# Substitutions in a minibinder against an ECF sigma factor

Our target was the RNA polymerase sigma-24 subunit, ECF subfamily, from Sphingobacteriaceae.

Target sequence: MGRKPGHSDAELFRQLVDQPEKALEAIYDRYGGLLRAYLRNFIRNDDDLIKDVVSEALVVVWKKREEAAEKNKPLEWMMRVAHNIALYRIREETKRGTEPLDGYIWLAGGSHADGELEGRELDRLIRQAAETLTPKERMVFLLIKMDGMTNRELMKRHNMAEQTVKNLLAQALKKIRKSLKDVLGAIFI

Starting minibinder: SMIYFRGILLAYDQVIDALEEMGRYDEAAEYAEQKYEYAKDDLPDEKMKRIGRRLRRILQKLDAQ

The two are predicted to dock like this:
């Protein structure tokens, strides 16, 4: 722990009001790498677009700094800003391909959670859909995607090859997407 | 919301994993510490202990260099 104990993301974002340039620089220094990693989950092989989205997100953070300063969870708010910018930019660049972004259907859908679907309700729906999985698929999905276990941790604890974990997770995600398609599609249509 | 919370935790893990694979343990430890502080009021104790154990292992690797 290299910083004062007890300081939160909210404290850094509150500094935007009184010291906007200093606070924004600190936010970028602290969270720029995390922001890029977050965006790579649905912007693949386009570092220039990721950089543009990060820059645009920081401009929004600056413009809405009074709102940002009052958020209980400002990092989640900033990630939501970046997420929505990414979706807009992807739509404008529709010539890239015909397939949806791989991986994170719930990240693509998070833009409406505040108005229509609470995070607890989405978590409940995902856990309910996970009951359609085989026992091994469900275990791998819940431990990695819901409980935050790494692939390596799961491999070690359950004596599974890396490719087996990857295959089970891919099948689980495919089934979860199918199970939730009507609910998530209705939210996003 | 839970979607953004889980996405942020995944992003932390991805950065930490990459830095650890590169042997950049000081940077990996910084991200692991950030993850701990970000999650500490929102995850059960058992999951927080797991995050703490990972941070300690990264610091041991850093000290061994």
């Amino acid at each position: 722990m290299g910083r004062k104990p007890g300081h939160s993301d909210a404290e850094l974002f509150r500094q935007l009001v009184d010291q906007p340039e200093k606070a924004l620089e600190a936010i970028y220094d602290r969270y720029g790498g995390l922001l890029r990693a977050y965006l790579r989950n649905f912007i693949r092989n386009d570092d220039d677009l990721i950089k543009d989205v990060v820059s645009e997100a920081l401009v929004v953070v600056w413009k809405k700094r009074e709102e940002a300063a009052e958020k209980n969870k400002p990092l989640e708010w900033m990630m939501r800003v970046a997420h929505n910018i990414a979706l807009y930019r992807i739509r404008e660049e529709t010539k890239r391909g015909t397939e949806p972004l791989d991986g994170y259907i719930w990240l693509a859908g998070g833009s409406h959670a505040d108005g229509e679907l609470e995070g607890r309700e989405l978590d409940r729906l995902i856990r309910q859909a996970a009951e359609t999985l085989t026992p091994k698929e469900r275990m791998v999905f819940l431990l990695i995607k819901m409980d935050g276990m790494t692939n390596r941790e799961l491999m070690k604890r359950h004596n599974m090859a890396e490719q087996t974990v990857k295959n089970l997770l891919a099948q689980a995600l495919k089934k979860i997407r199918k199970s939730l398609k009507d609910v998530l599609g209705a939210i996003f249509i | 919301s839970m979607i953004y919370f889980r996405g942020i935790l995944l992003a932390y893990d991805q950065v930490i994993d990459a830095l650890e694979e590169m042997g950049r343990y000081d940077e990996a430890a910084e991200y692991a510490e950030q993850k701990y502080e970000y999650a500490k009021d929102d995850l059960p104790d058992e999951k927080m202990k797991r995050i703490g154990r990972r941070l300690r292992r990264i610091l041991q690797k850093l000290d061994a260099q």

Every structure and outcome here was computed, and none was measured.

## Round 1: K47V

For the K47V variant, predicted binding was about the same. In the binder's third helix, K47 had no stable partner, whereas valine lay against target E118. The binder shifted, gaining contacts near its N-terminus but losing the backbone hydrogen bond from its S1 to target E76. Those changes may have cancelled, and the starting sequence remained the working design.

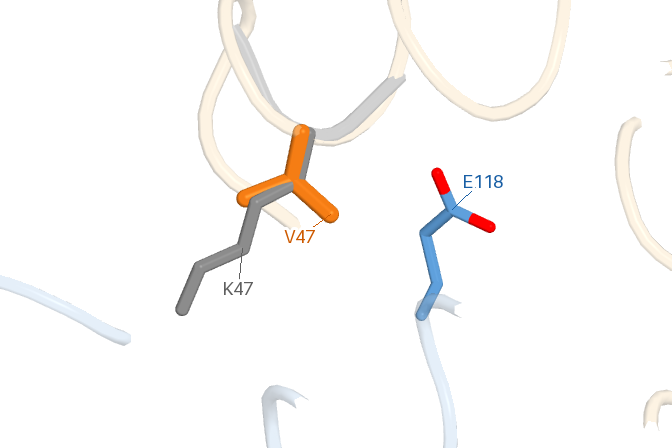
K47V beside target E118, with the old binder overlaid on the new pose, the old side chain gray, the new one orange and target residues blue. In every panel, a dashed line is a polar contact in that particular model; the text follows the consensus of the predictions, so the two can differ.

## Round 2: R54L

The R54L variant was predicted to bind less avidly than the working design and was dropped. Neither side chain at this third-helix position held on to the target. The binder moved and lost its S1 hydrogen bond, but so had the neutral K47V variant, so the contacts left the decline unexplained.

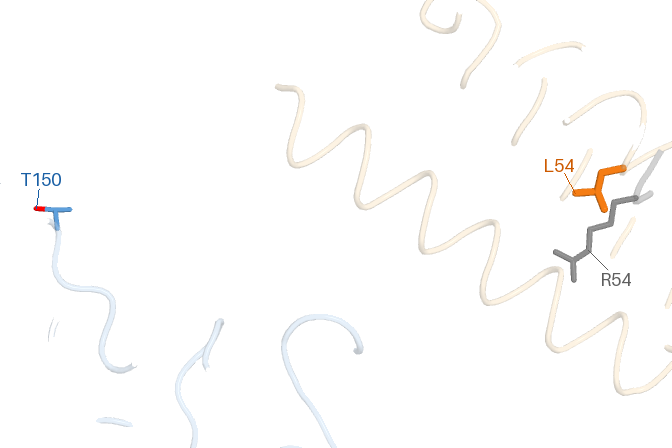
R54L, shown with target T150.

## Round 3: E33L

So here was the deal with E33L: modelled binding hardly changed. Leucine gave this previously unengaged second-helix position a contact with target P5, while binder S1 again lost its hydrogen bond. We carried nothing forward.

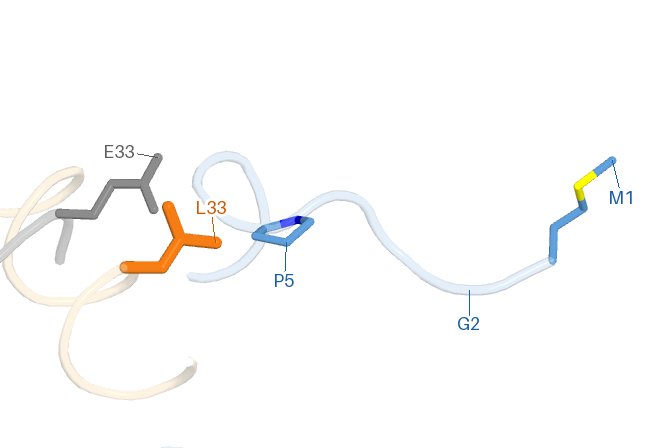
E33L with target M1, G2 and P5.

## Round 4: F5L

With F5L, predicted binding deteriorated relative to the working design, so phenylalanine stayed. Both side chains, in the first helix, only grazed target E76. As the pose adjusted, binder I8 traded target L75 for target Y38, and binder E30 reached target R3 and K4. Perhaps the ring had helped seat the helix.

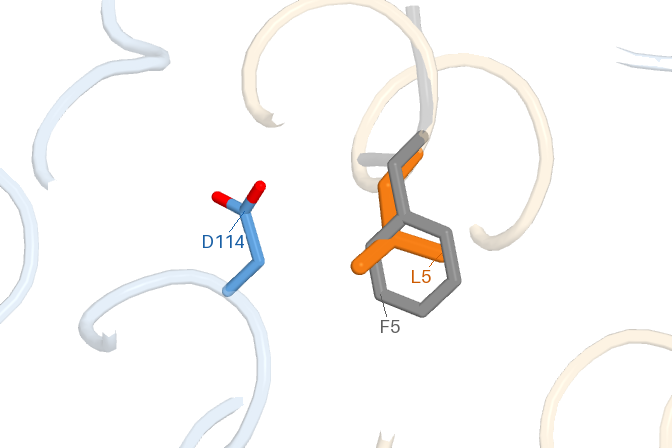
F5L with target D114, the old binder overlaid on the new pose.

## Round 5: V15A+E37L

For V15A+E37L, the computed interface was far worse, and the pair was discarded. In the first helix, V15 had brushed target G33 and A37, and alanine brushed only A37. Binder position 37, in the second helix, had no lasting contact either way. New packing of binder Y31 on target G33 and L34 brought no rescue, and neither substitution could be blamed separately.

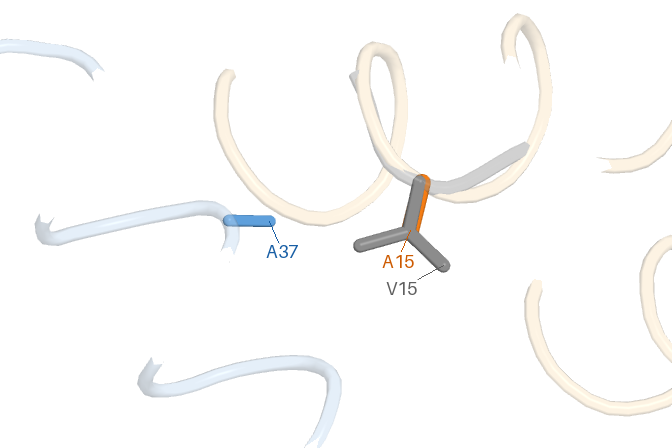
V15A with target A37, the old binder overlaid on the new pose.

## Round 6: I8V

The I8V variant was expected to bind less avidly than the working design, which kept isoleucine. From the first helix, I8 had rested against target L75, E76 and M79. Valine retained only M79, and the binder's S1 hydrogen bond went too. This largely hydrophobic patch seemed to reward isoleucine's extra carbon.

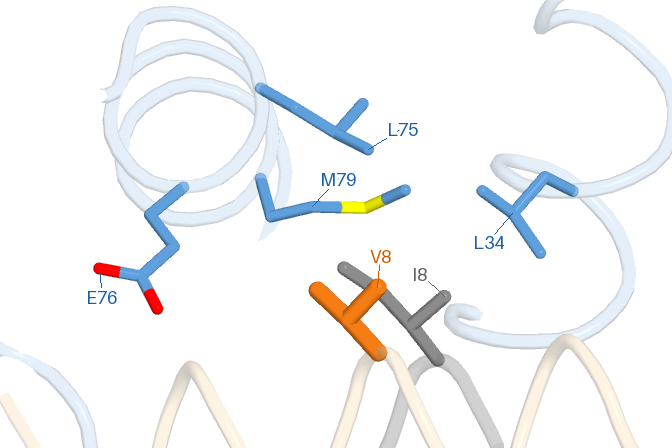
I8V among target L34, L75, E76 and M79.

## Round 7: I8V+K47E

Here was the story with I8V+K47E: predicted binding was far worse, and neither was kept. This time binder V8 touched target L75 and M79, while binder E47 found no steady partner. Since I8V alone cost less, K47E probably added to the damage, perhaps by bringing negative charge near acidic target residues such as E118.

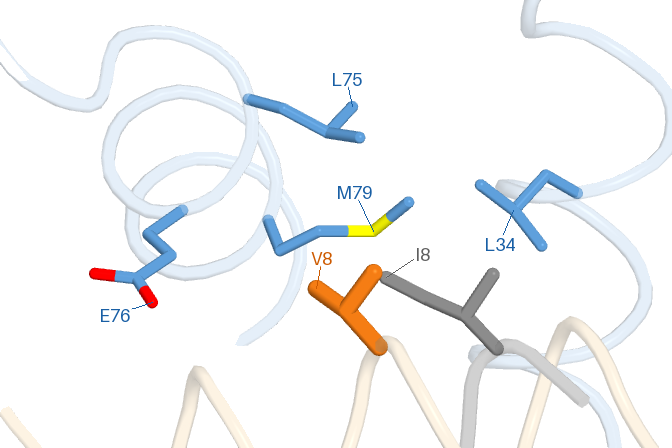
I8V from the paired substitution, with target L34, L75, E76 and M79.

## Round 8: I3W+E37M

With I3W+E37M, modelled binding declined, so the working design stood. At the start of the first helix, I3 had contacted target L107, and tryptophan added target W106 and L122. Binder M37 just skimmed target R3, and the binder's S1 hydrogen bond disappeared. Notice that broader hydrophobic contact did not guarantee a better prediction, although either substitution could have been responsible.

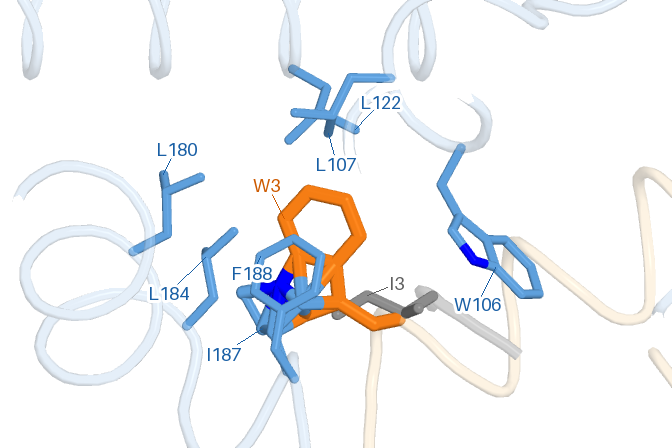
I3W with target residues including W106, L107 and L122.

## Round 9: Y4D+Y38N

For Y4D+Y38N, the predicted interface was far worse, and both tyrosines stayed. Binder Y4, in the first helix, had lain against target M79, R80 and H83. Binder Y38, in the second, had touched target L75 and hydrogen-bonded to E76. The variant could not be placed reliably at all, suggesting that small polar residues could not replace one or both rings.

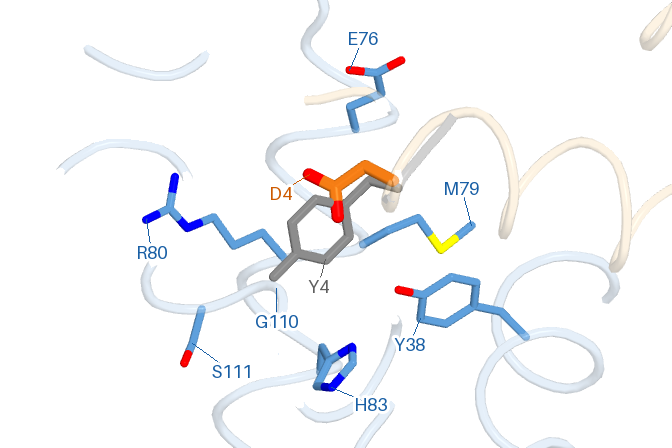
Y4D overlaid on the earlier design's pose, with target residues including M79, R80 and H83.

## Round 10: K47R

The K47R variant was predicted to bind about as well as the working design and was not adopted. Arginine preserved the positive charge and made glancing contact with target E116, apparently too little to matter.

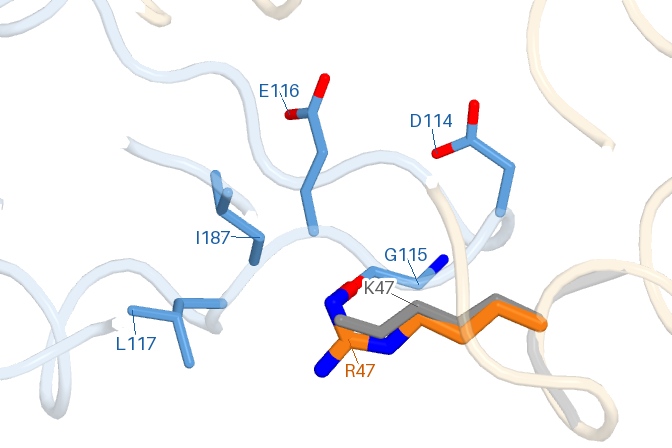
K47R with target E116 and its neighbours, the old binder overlaid on the new pose.

## Round 11: M2S+V15L+K40R

So here was the deal with M2S+V15L+K40R: predicted binding improved, and this became the working design. In the binder's opening loop, M2 had been unengaged, but serine hydrogen-bonded to target E76 as binder S1 let go. Binder L15 settled against target L34 and A37, a hydrophobic surface that plausibly suited its longer reach.

Position 40, in the binder's second helix, still had no stable contact. Elsewhere, binder Q34 gained target R30, and binder A11 lost target L34. The credit belonged to the three substitutions together.

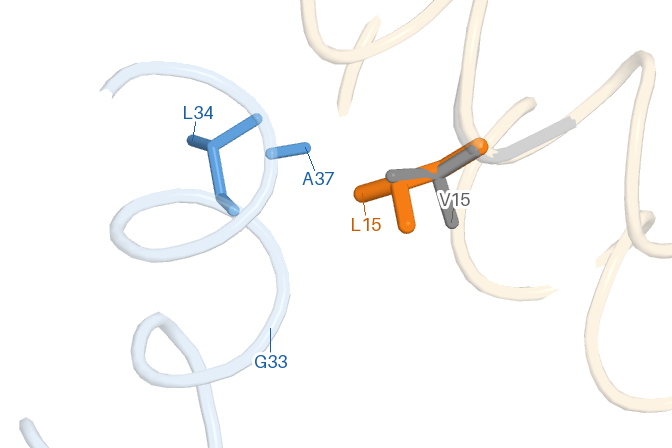
V15L with target G33, L34 and A37, the old binder overlaid on the new pose.

## Round 12: Y38F

With Y38F, computed binding improved over the working design, and we carried it forward. Removing the hydroxyl cost a hydrogen bond to target E76, yet the ring now lay against both target L75 and E76. Binder F5 also closed onto that glutamate, although binder D42 brought a like charge near it. The ring's fit seemed to matter more than the hydrogen bond.

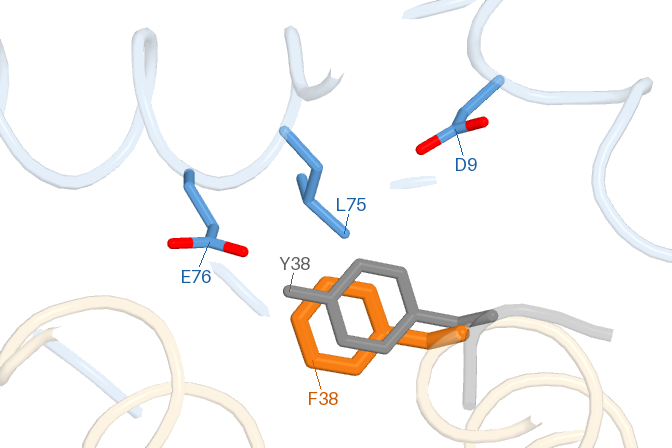
Y38F with target D9, L75 and E76.

## Round 13: R6L+M22Q

For R6L+M22Q, the modelled interface was better, and both first-helix substitutions joined the working design. Binder R6 had only grazed target L107, G110 and E116, whereas leucine nestled against target L122 and L184. Binder R57 also gained a salt bridge to target D114. Binder position 22 had no steady contact before or after, so the leucine packing was a tempting explanation, though never tested alone.

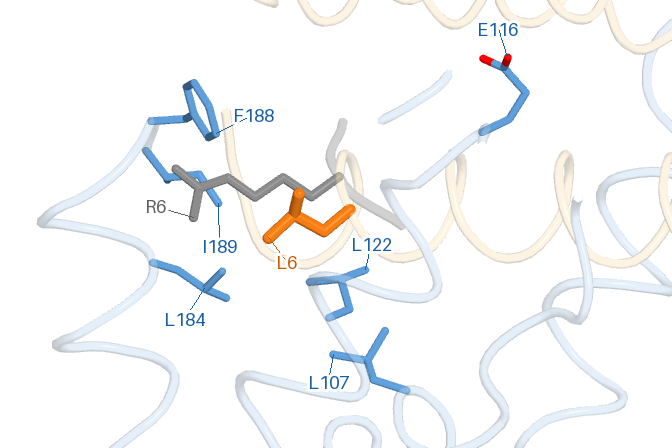
R6L with target residues including L107, E116, L122 and L184.

## Round 14: L6E+L43Y

The L6E+L43Y variant was expected to bind far less avidly than the working design and was set aside. Glutamate lost the packing against target L122 and L184, and the binder's loop position 43 lost its faint touch on target E118. The bridge from binder R57 to target D114 also broke. A charge facing hydrophobic residues was a plausible culprit, but L43Y may have contributed.

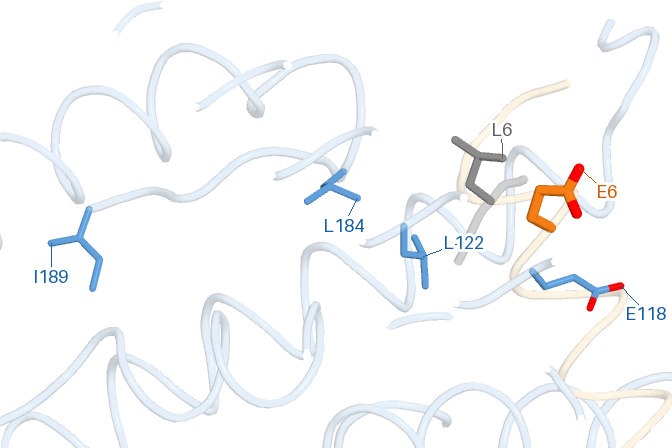
L6E with target E118, L122, L184 and I189.

## Round 15: L10W+Q14S+E37I

Here was the story with L10W+Q14S+E37I: predicted binding was worse, and none was kept. The binder took a different pose, with its first-helix position 10 leaving target W106 for K145, F188 and I189 and hydrogen-bonding to the K145 backbone. Binder Q14's hydrogen bonds to target N41 and the G109 backbone vanished, as did binder E37's salt bridge to target R30. The new contacts apparently could not repay those losses.

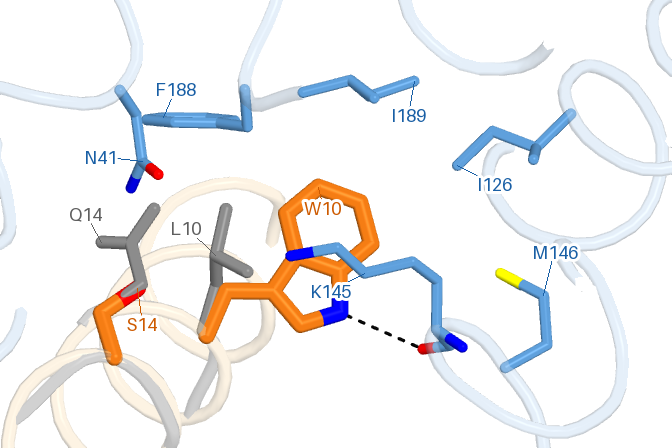
L10W+Q14S with target residues including N41, K145, F188 and I189, the old binder overlaid on the new pose.

## What this target wanted from a binder

The best design came from round 13 and carried M2S+R6L+V15L+M22Q+Y38F+K40R. It was predicted to bind far better than the start, with a confidently modelled interface.

Final sequence: SSIYFLGILLAYDQLIDALEEQGRYDEAAEYAEQKYEFARDDLPDEKMKRIGRRLRRILQKLDAQ

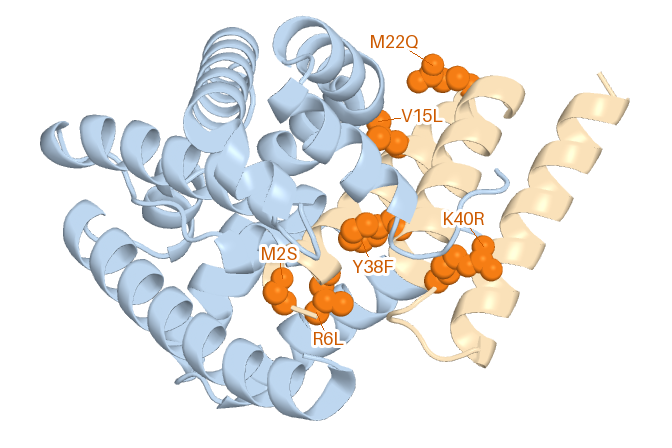
The final complex, with the target pale blue, the binder pale orange and side chains that differ from the start as orange spheres.

So what did the predictions favor? They favored a largely hydrophobic first helix on the binder: Y4 against target R80 and H83, L6 against target L122 and L184, I8 against target L75, E76 and M79, and L15 against target L34 and A37. On the second helix, they preferred phenylalanine to tyrosine at position 38, facing target L75 and E76.

Around that core, the favored design placed polar partners: binder S2 and Q14 hydrogen-bonded to target E76 and N41, while binder E37, D42, K47 and R57 formed salt bridges with target R30, K73, E121 and D114, respectively.

Single substitutions argued against shrinking binder F5 or I8, or putting leucine at 54. Combined ones warned, less specifically, against acids at binder positions 6 and 47, small polar residues at 4 and 38, shorter side chains at 14 and 15, and tryptophan at 3 or 10.